User: An arginine on a helix, flanked by a glutamate and an isoleucine, marks this site on an Actinomycetes protein acetyllysine N-acetyltransferase.

The target: MIGNWVDGVERVAVLTGAGISTDSGIPDYRGPAGVWTLDPALEKAFTYRSFLADPAARAAFWRAYRGHPAWRARPNVAHRALAGLERCGVAVRVLTQNIDGLQQRAGSSPRKVLELHGSMHEVVCTGCGVRTPSGPTMARVEAGDTDPRCTACGAVLKLAIVFFGEHLDPDTTGLAERIAANAQLMLVVGSSLRVEPVASLCAVAANAGHRVVIVNRDPTPYDDLAVEVIREPIGTALPEICAALRGA

The starting minibinder, 69 residues long: QKELSDDDREFEGEMLFEFDDETLKEIEKEFKEDLEKKFGEDEIKKLTPVEFDAKFIKYLRETEKKREQ

Predicted starting complex, target first:
Amino acid sequence: MIGNWVDGVERVAVLTGAGISTDSGIPDYRGPAGVWTLDPALEKAFTYRSFLADPAARAAFWRAYRGHPAWRARPNVAHRALAGLERCGVAVRVLTQNIDGLQQRAGSSPRKVLELHGSMHEVVCTGCGVRTPSGPTMARVEAGDTDPRCTACGAVLKLAIVFFGEHLDPDTTGLAERIAANAQLMLVVGSSLRVEPVASLCAVAANAGHRVVIVNRDPTPYDDLAVEVIREPIGTALPEICAALRGA
Amino acid sequence: QKELSDDDREFEGEMLFEFDDETLKEIEKEFKEDLEKKFGEDEIKKLTPVEFDAKFIKYLRETEKKREQ
């Protein structure tokens, strides 16, 4: 049952984490800590300083990402529910910890999906800063390139995602904070809320006097801020929430 | 310094959800550059969050005004 917290909501900020994408076949182990648990030798591969300094770390990174299930994943019903909500009279902003691009592929306006940890669909040159789609670089990796380099300047190429130890873009995090402070409802969907500074965005909303609702299987450090915590599967709960927001 | 008015808060909310990410980042970048030219870094550091937001909202209103022409 959806509570009265949908009443009068015209602006919704939705903070999404790995849990919204698990039904698309992307396991919830992809954070730096999750990958480390499965193969501790990869820790250096996903650490920013080690990636830049060590060709072996870079080779390990590209090998790990070559077979990543996110490359072939498709949006699920939860992603589509959010995209559908945007098409109605509710103003929606998505703040995602995910790098998979599935929210945009579900039909959400790319310019209203804020990718807090970057995107696996872009590559950035660490030397000249040029950004390109990841497809051509991944094709080079598939063909055996263990250390793809920028074709313009020869420097190391990096997937345009936030590595462990890498600073978040302050313009992106600043915008996310402004959105959170100005939403009438903050929905947290599929995030454990354990990775700062992104986790505290729900506290920004609560401190501004806005409603926070958490949809997550497991407890989070911020459950006490929420007017409701929903443990139902996201693929069931989120479509129901979106339907209620349309009818409110 | 004064708290933001209800009208200012509602206006900011409407613009933040109306404009796309790229437009908002560009506007904020232009605002910060303008603010630095007018006041300098030392005076900007003294602004409270509310004072900073009030100046940003004023900048947004001026930007919206130009679009309506």
């Amino acid at each position: 049952m959806i509570g009265n917290w949908v009443d009068g909501v015209e602006r919704v900020a939705v903070l999404t984490g790995a849990g919204i994408s698990t039904d698309s076949g992307i396991p919830d182990y992809r954070g730096p800590a999750g990958v480390w648990t499965l193969d501790p030798a990869l820790e250096k591969a996903f650490t920013y300083r080690s990636f830049l300094a060590d060709p072996a770390a870079r080779a390990a990174f590209w090998r790990a990402y070559r077979g990543h299930p996110a490359w072939r994943a498709r949006p699920n019903v939860a992603h589509r529910a959010l995209a559908g909500l945007e098409r109605c009279g509710v103003a929606v902003r998505v703040l995602t910890q995910n790098i998979d691009g599935l929210q945009q592929r579900a039909g959400s306006s790319p310019r209203k999906v804020l990718e807090l940890h970057g995107s696996m669909h872009e590559v950035v040159c660490t030397g000249c800063g040029v950004r390109t789609p990841s497809g051509p670089t991944m094709a080079r990796v598939e063909a055996g390139d263990t250390d793809p380099r920028c074709t313009a300047c020869g420097a190391v190429l990096k997937l345009a995602i936030v590595f462990f130890g890498e600073h978040l873009d302050p313009d992106t995090t600043g915008l996310a904070e402004r959105i959170a402070a100005n939403a009438q409802l903050m929905l947290v969907v599929g995030s454990s809320l354990r990775v700062e500074p992104v986790a505290s965005l729900c506290a920004v909303a609560a401190n501004a006097g806005h409603r926070v609702v958490i949809v997550n299987r497991d407890p989070t450090p911020y459950d006490d801020l929420a007017v409701e915590v929903i443990r139902e599967p996201i693929g069931t709960a989120l479509p129901e929430i979106c339907a209620a927001l349309r009818g409110a | 310094q004064k708290e933001l008015s209800d009208d200012d808060r509602e206006f900011e909310g409407e613009m933040l959800f109306e404009f796309d990410d790229e437009t908002l980042k560009e506007i904020e970048k232009e605002f910060k550059e303008d603010l630095e030219k007018k006041f300098g870094e030392d005076e900007i550091k003294k602004l409270t969050p509310v004072e900073f937001d009030a100046k940003f909202i004023k900048y947004l209103r001026e930007t919206e005004k130009k679009r309506e022409q």

How should I read the comparisons?

Expert: Each variant is compared with the template, the best design so far. Structures and outcomes are all computed, with no experiments behind them. That arginine is the target's R178; mutations always belong to the binder, which starts without a reliable placement.

User: What does E14D+F17R do in helix 1?

Expert: It is expected to hurt. It shortens an acid and replaces an aromatic ring with a positive charge, but neither design docks convincingly, so contacts offer no explanation.

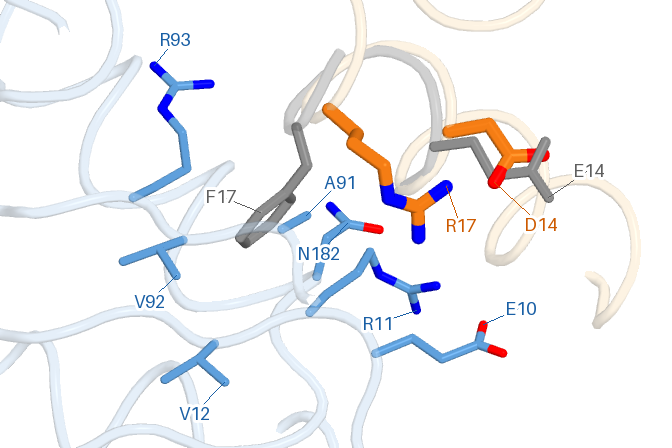
E14D+F17R near target R11, A91 and R93, with old side chains gray, new ones orange and target residues blue. Each close-up shows one of several predicted models, with close polar atoms joined by dashes; the text goes by what most predictions agree on, which may be fewer bonds.

User: And F19E+P49M?

Expert: Predicted affinity is much higher, and this becomes the template. The binder now has a defined position: E19, in a loop, forms a salt bridge with target R11, while M49 in helix 4 rests against target P110 and R111. Charge pairing and a longer nonpolar side chain could both contribute.

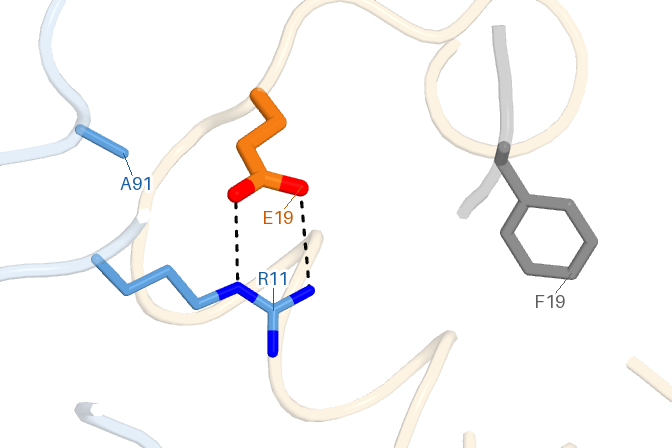
F19E beside target R11 and A91.

User: What about E22F+E28Y in helix 2?

Expert: The pair is predicted to be deleterious. Position 22 has no lasting contact either way. E28 only grazes target R111, whereas Y28 lies against target D171 and G174, and binder K25 and K32 also gain contacts. Those gains leave the decline unexplained.

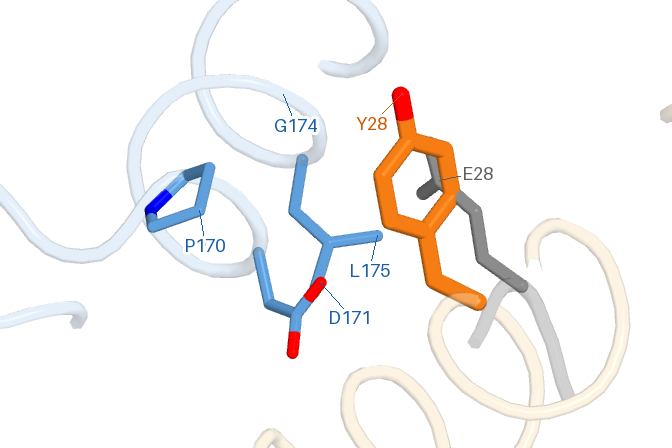
E28Y with target P170, D171, G174 and L175.

User: How does E12Q+E19N fare?

Expert: It is predicted to bind more weakly. Q12 keeps the hydrogen bond to target N182 but loses the salt bridge to target R178. N19 exchanges its bridge with target R11 for a backbone hydrogen bond to target R93. Neutralizing both acids at a basic surface may be the cost, though neither is tested alone.

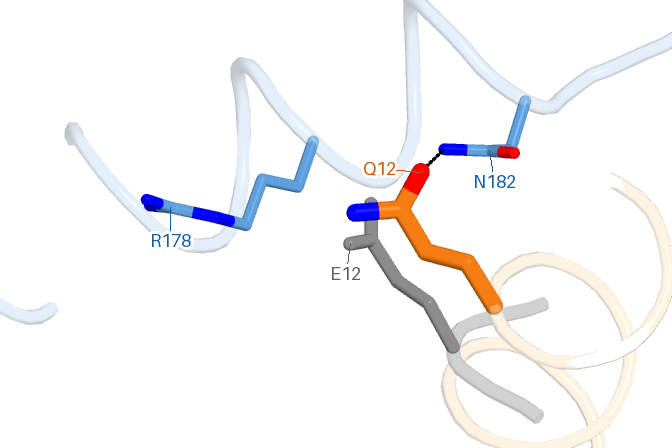
E12Q beside target R178 and N182.

User: Suppose we take L16F+E28D.

Expert: That is expected to reduce affinity sharply, leaving no dependable binding mode. L16 nestles against target R178, I179 and N182, with a backbone hydrogen bond to target R93, and a rigid ring may not fit there. Shortening the marginally contacting E28 could also matter.

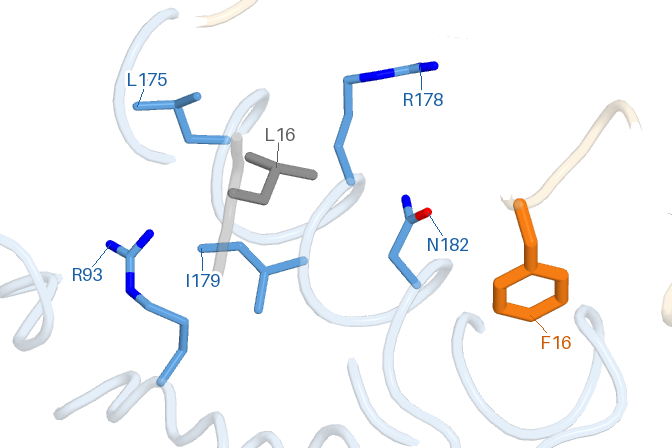
L16F among target R93, R178, I179 and N182.

User: What happens with E12K+R61Y?

Expert: Predicted affinity is far lower, and the placement becomes uncertain. R61Y removes a helix 4 positive charge close to target R178, but E12K puts another where an acid pairs with that same arginine. Repulsion is a plausible cause.

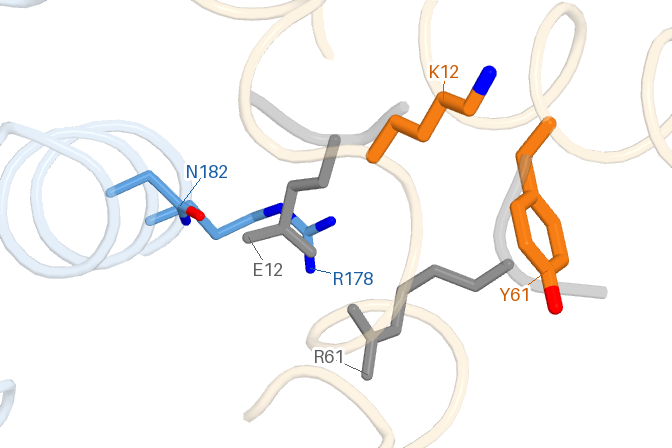
E12K+R61Y near target R178 and N182.

User: And E12D+V50G?

Expert: This is expected to hurt badly, with no clear docking. Aspartate keeps the charge but may fall short of target R178 and N182. Glycine removes the valine's packing against target D171, T172 and L175, and may loosen helix 4.

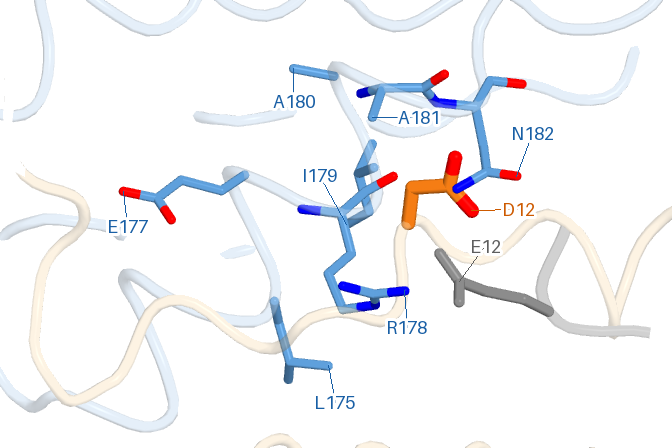
E12D by target R178, I179 and N182.

User: What do G13Y+F17D+T48D+F52D do together?

Expert: They are predicted to be strongly deleterious, and no reliable complex forms. G13 and F52 skim the target and T48 makes no steady contact, whereas F17 sits among target R11, A91, V92, R93, I179, N182 and A183. Replacing that ring with a small acid is the likeliest problem, although four mutations blur the cause.

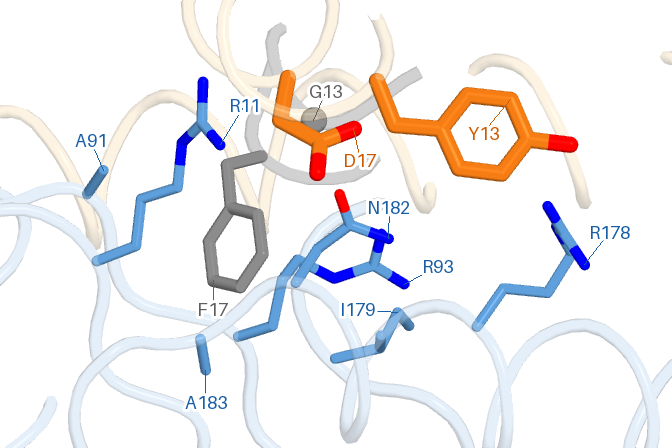
F17D+G13Y among target R11, A91, R93, I179 and N182.

User: How about E18P+E19D?

Expert: The variant is predicted to bind much more weakly, without a settled position. E18 leans on target K112 and pairs with target R111. Proline removes that charge and may distort helix 1, while the shorter D19 may miss target R11.

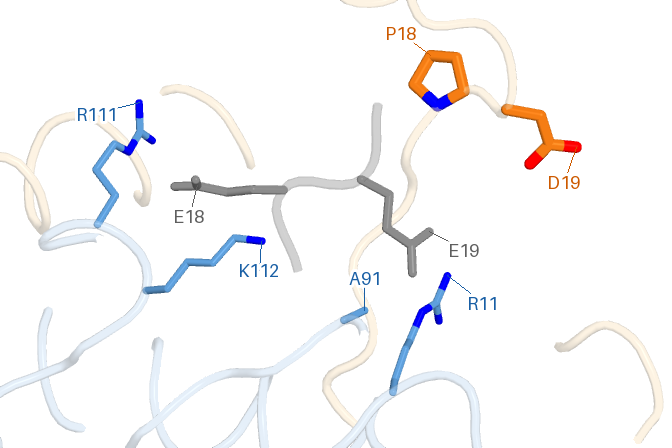
E18P+E19D near target R11, R111 and K112.

User: What is the outlook for R9S+E28D?

Expert: Predicted affinity drops steeply, and docking is again unreliable. Binder R9 only brushes target N182, as E28 does target R111, so contacts explain little. Serine and aspartate are both poorer helix formers, which may unsettle the binder itself.

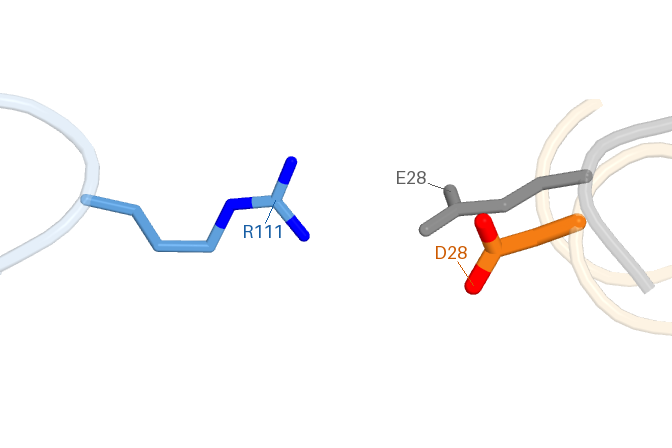
E28D beside target R111.

User: And T48D+D53E?

Expert: The pair is expected to reduce affinity greatly. Loop position 48 stays without a stable contact. In helix 4, D53 pairs with target R111 and touches target L175, whereas E53 pairs with target R178 instead. The switch suggests a shifted binder, but does not clearly explain so large a loss.

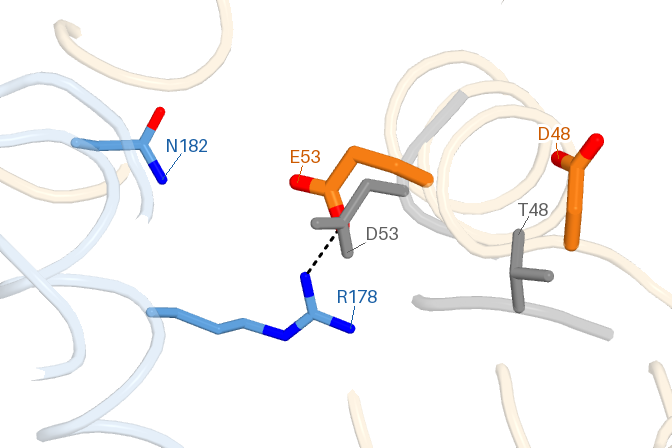
D53E+T48D with target R178 and N182.

User: Where does E14Q+E19D+M49I+E51Y land?

Expert: It is predicted to be highly deleterious, with no trustworthy placement. E14 and E51 have only glancing contacts. Shortening E19 may break its bridge to target R11, and branched isoleucine may not reproduce methionine's fit against target P110 and R111. No single cause can be assigned.

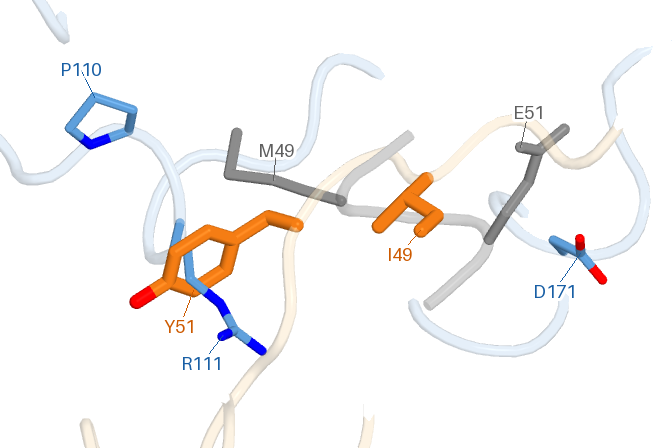
E51Y+M49I near target P110, R111 and D171.

User: What about E12L+E28I?

Expert: This is expected to help, and it becomes the template. L12 gives up the salt bridge to target R178 and the hydrogen bond to target N182, yet still packs against N182, so an acid is not essential here. I28 reaches target L175, a suitable nonpolar partner. Binder E18 gains a bridge to target K112, K25 meets target T172, and M49 meets target R178. Better packing may outweigh the lost polar bonds.

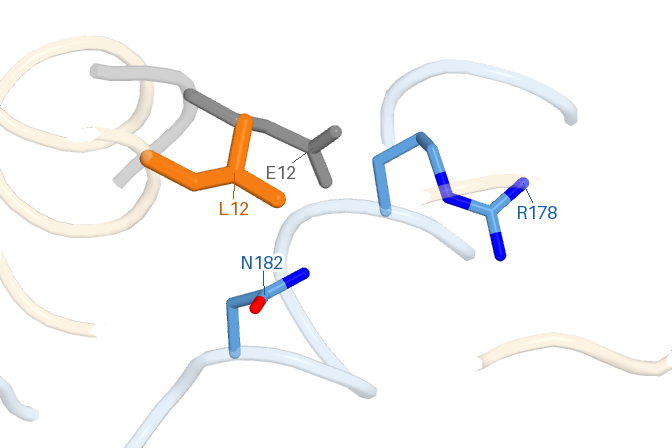
E12L beside target R178 and N182.

User: How do D21L+E22F+K32R+M49F perform?

Expert: They are expected to enhance affinity, and all four carry forward. L21 surrenders aspartate's bridge to target R93 but keeps the backbone hydrogen bond with target R111, and packs against both, plus target K112, V113 and L175. Long basic side chains have nonpolar stems that can suit leucine.

Positions 22 and 32 now engage: F22 covers target P110 and R111, and R32 pairs with target D171. F49 adds target A181 to methionine's contacts with E177 and R178. Binder E18 loses its bridge to target K112. E22F made no steady contact in its earlier variant, so its role seems to depend on its surroundings.

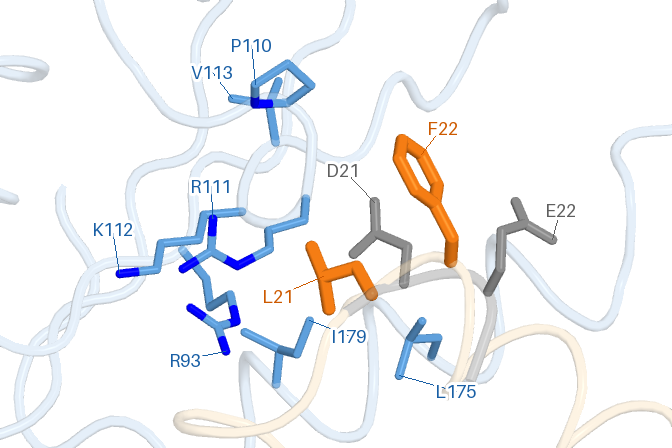
D21L+E22F against target R93, P110, R111 and K112.

User: What does G13I+I28Y give?

Expert: It is predicted to bind more tightly and takes over as the template. Where glycine hardly reaches target R11 and N182, I13 packs against both. Y28 extends isoleucine's contact with target D171 to G174 and L175, perhaps because glycine leaves room for a ring. Binder K25 gains a bridge to target D169, while binder E10 loses one to target R11. Tyrosine at 28 also appeared in a variant predicted to be weaker, so it cannot take sole credit.

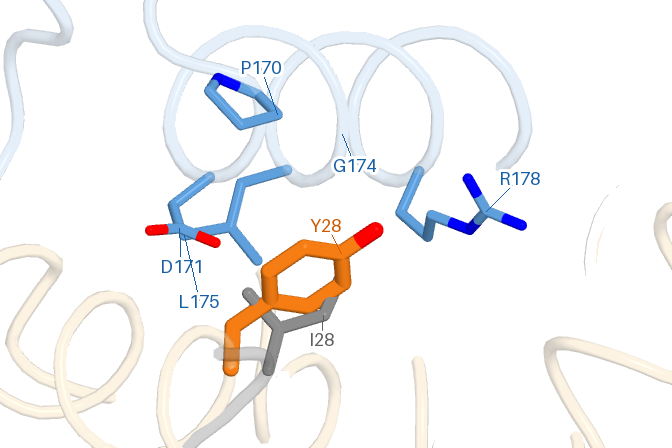
I28Y against target D171, G174 and L175.

User: And K29R+E36I in helix 2?

Expert: The pair is predicted to be neutral, so the template stays. Arginine touches target D171 just as lysine does, and position 36 holds no contact with either side chain, consistent with little change.

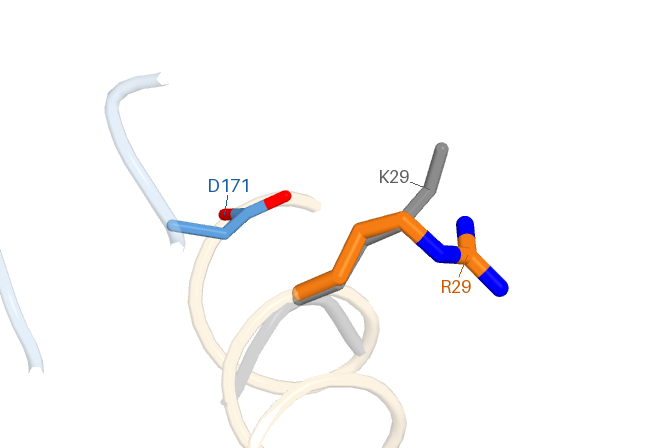
K29R beside target D171.

User: Which design comes out best overall?

Expert: The one carrying E12L+G13I+F19E+D21L+E22F+E28Y+K32R+P49F. Its predicted affinity is far higher than the start's, and its interface is modelled with confidence.

Its sequence: QKELSDDDREFLIEMLFEEDLFTLKEIYKEFREDLEKKFGEDEIKKLTFVEFDAKFIKYLRETEKKREQ

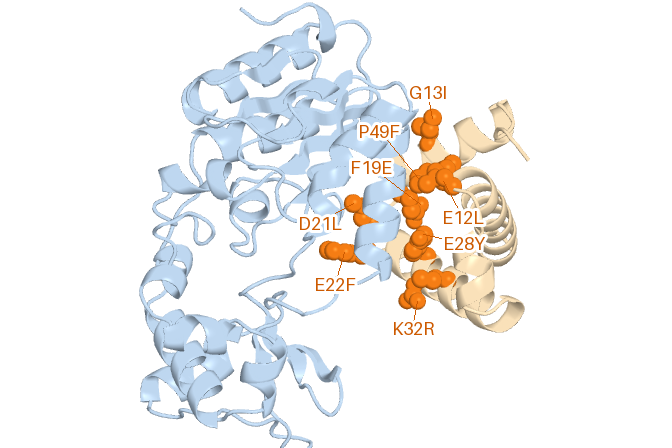
The whole final complex, with the target pale blue, the binder pale orange and side chains that differ from the start as orange spheres.

User: What does this target want from a binder?

Expert: The predictions favor nonpolar packing with a few well-placed charges, though every mutation was assessed in combination. In helix 1, binder I13, L16 and F17 cover the patch around target R11, R93, I179 and N182, and positions 16, 17 and 19 make backbone hydrogen bonds to R93. In helix 2, hydrophobic L21 and F22 lie against target R111 and its neighbors, while L24 and aromatic Y28 meet target L175.

Positive side chains suit the acidic loop and helix start, with binder K25 pairing with target D169 and binder R32 with target D171. In helix 4, aromatic F49 and F52 pack against target R178, and acidic D53 pairs with it.

The predictions disfavor variants with a charged residue at binder position 17, a ring at 16, lysine at 12, proline at 18, glycine at 50, glutamate at 53, or aspartate at 12, 19 or 28. Keeping a charge is no guarantee when the side chain's length changes.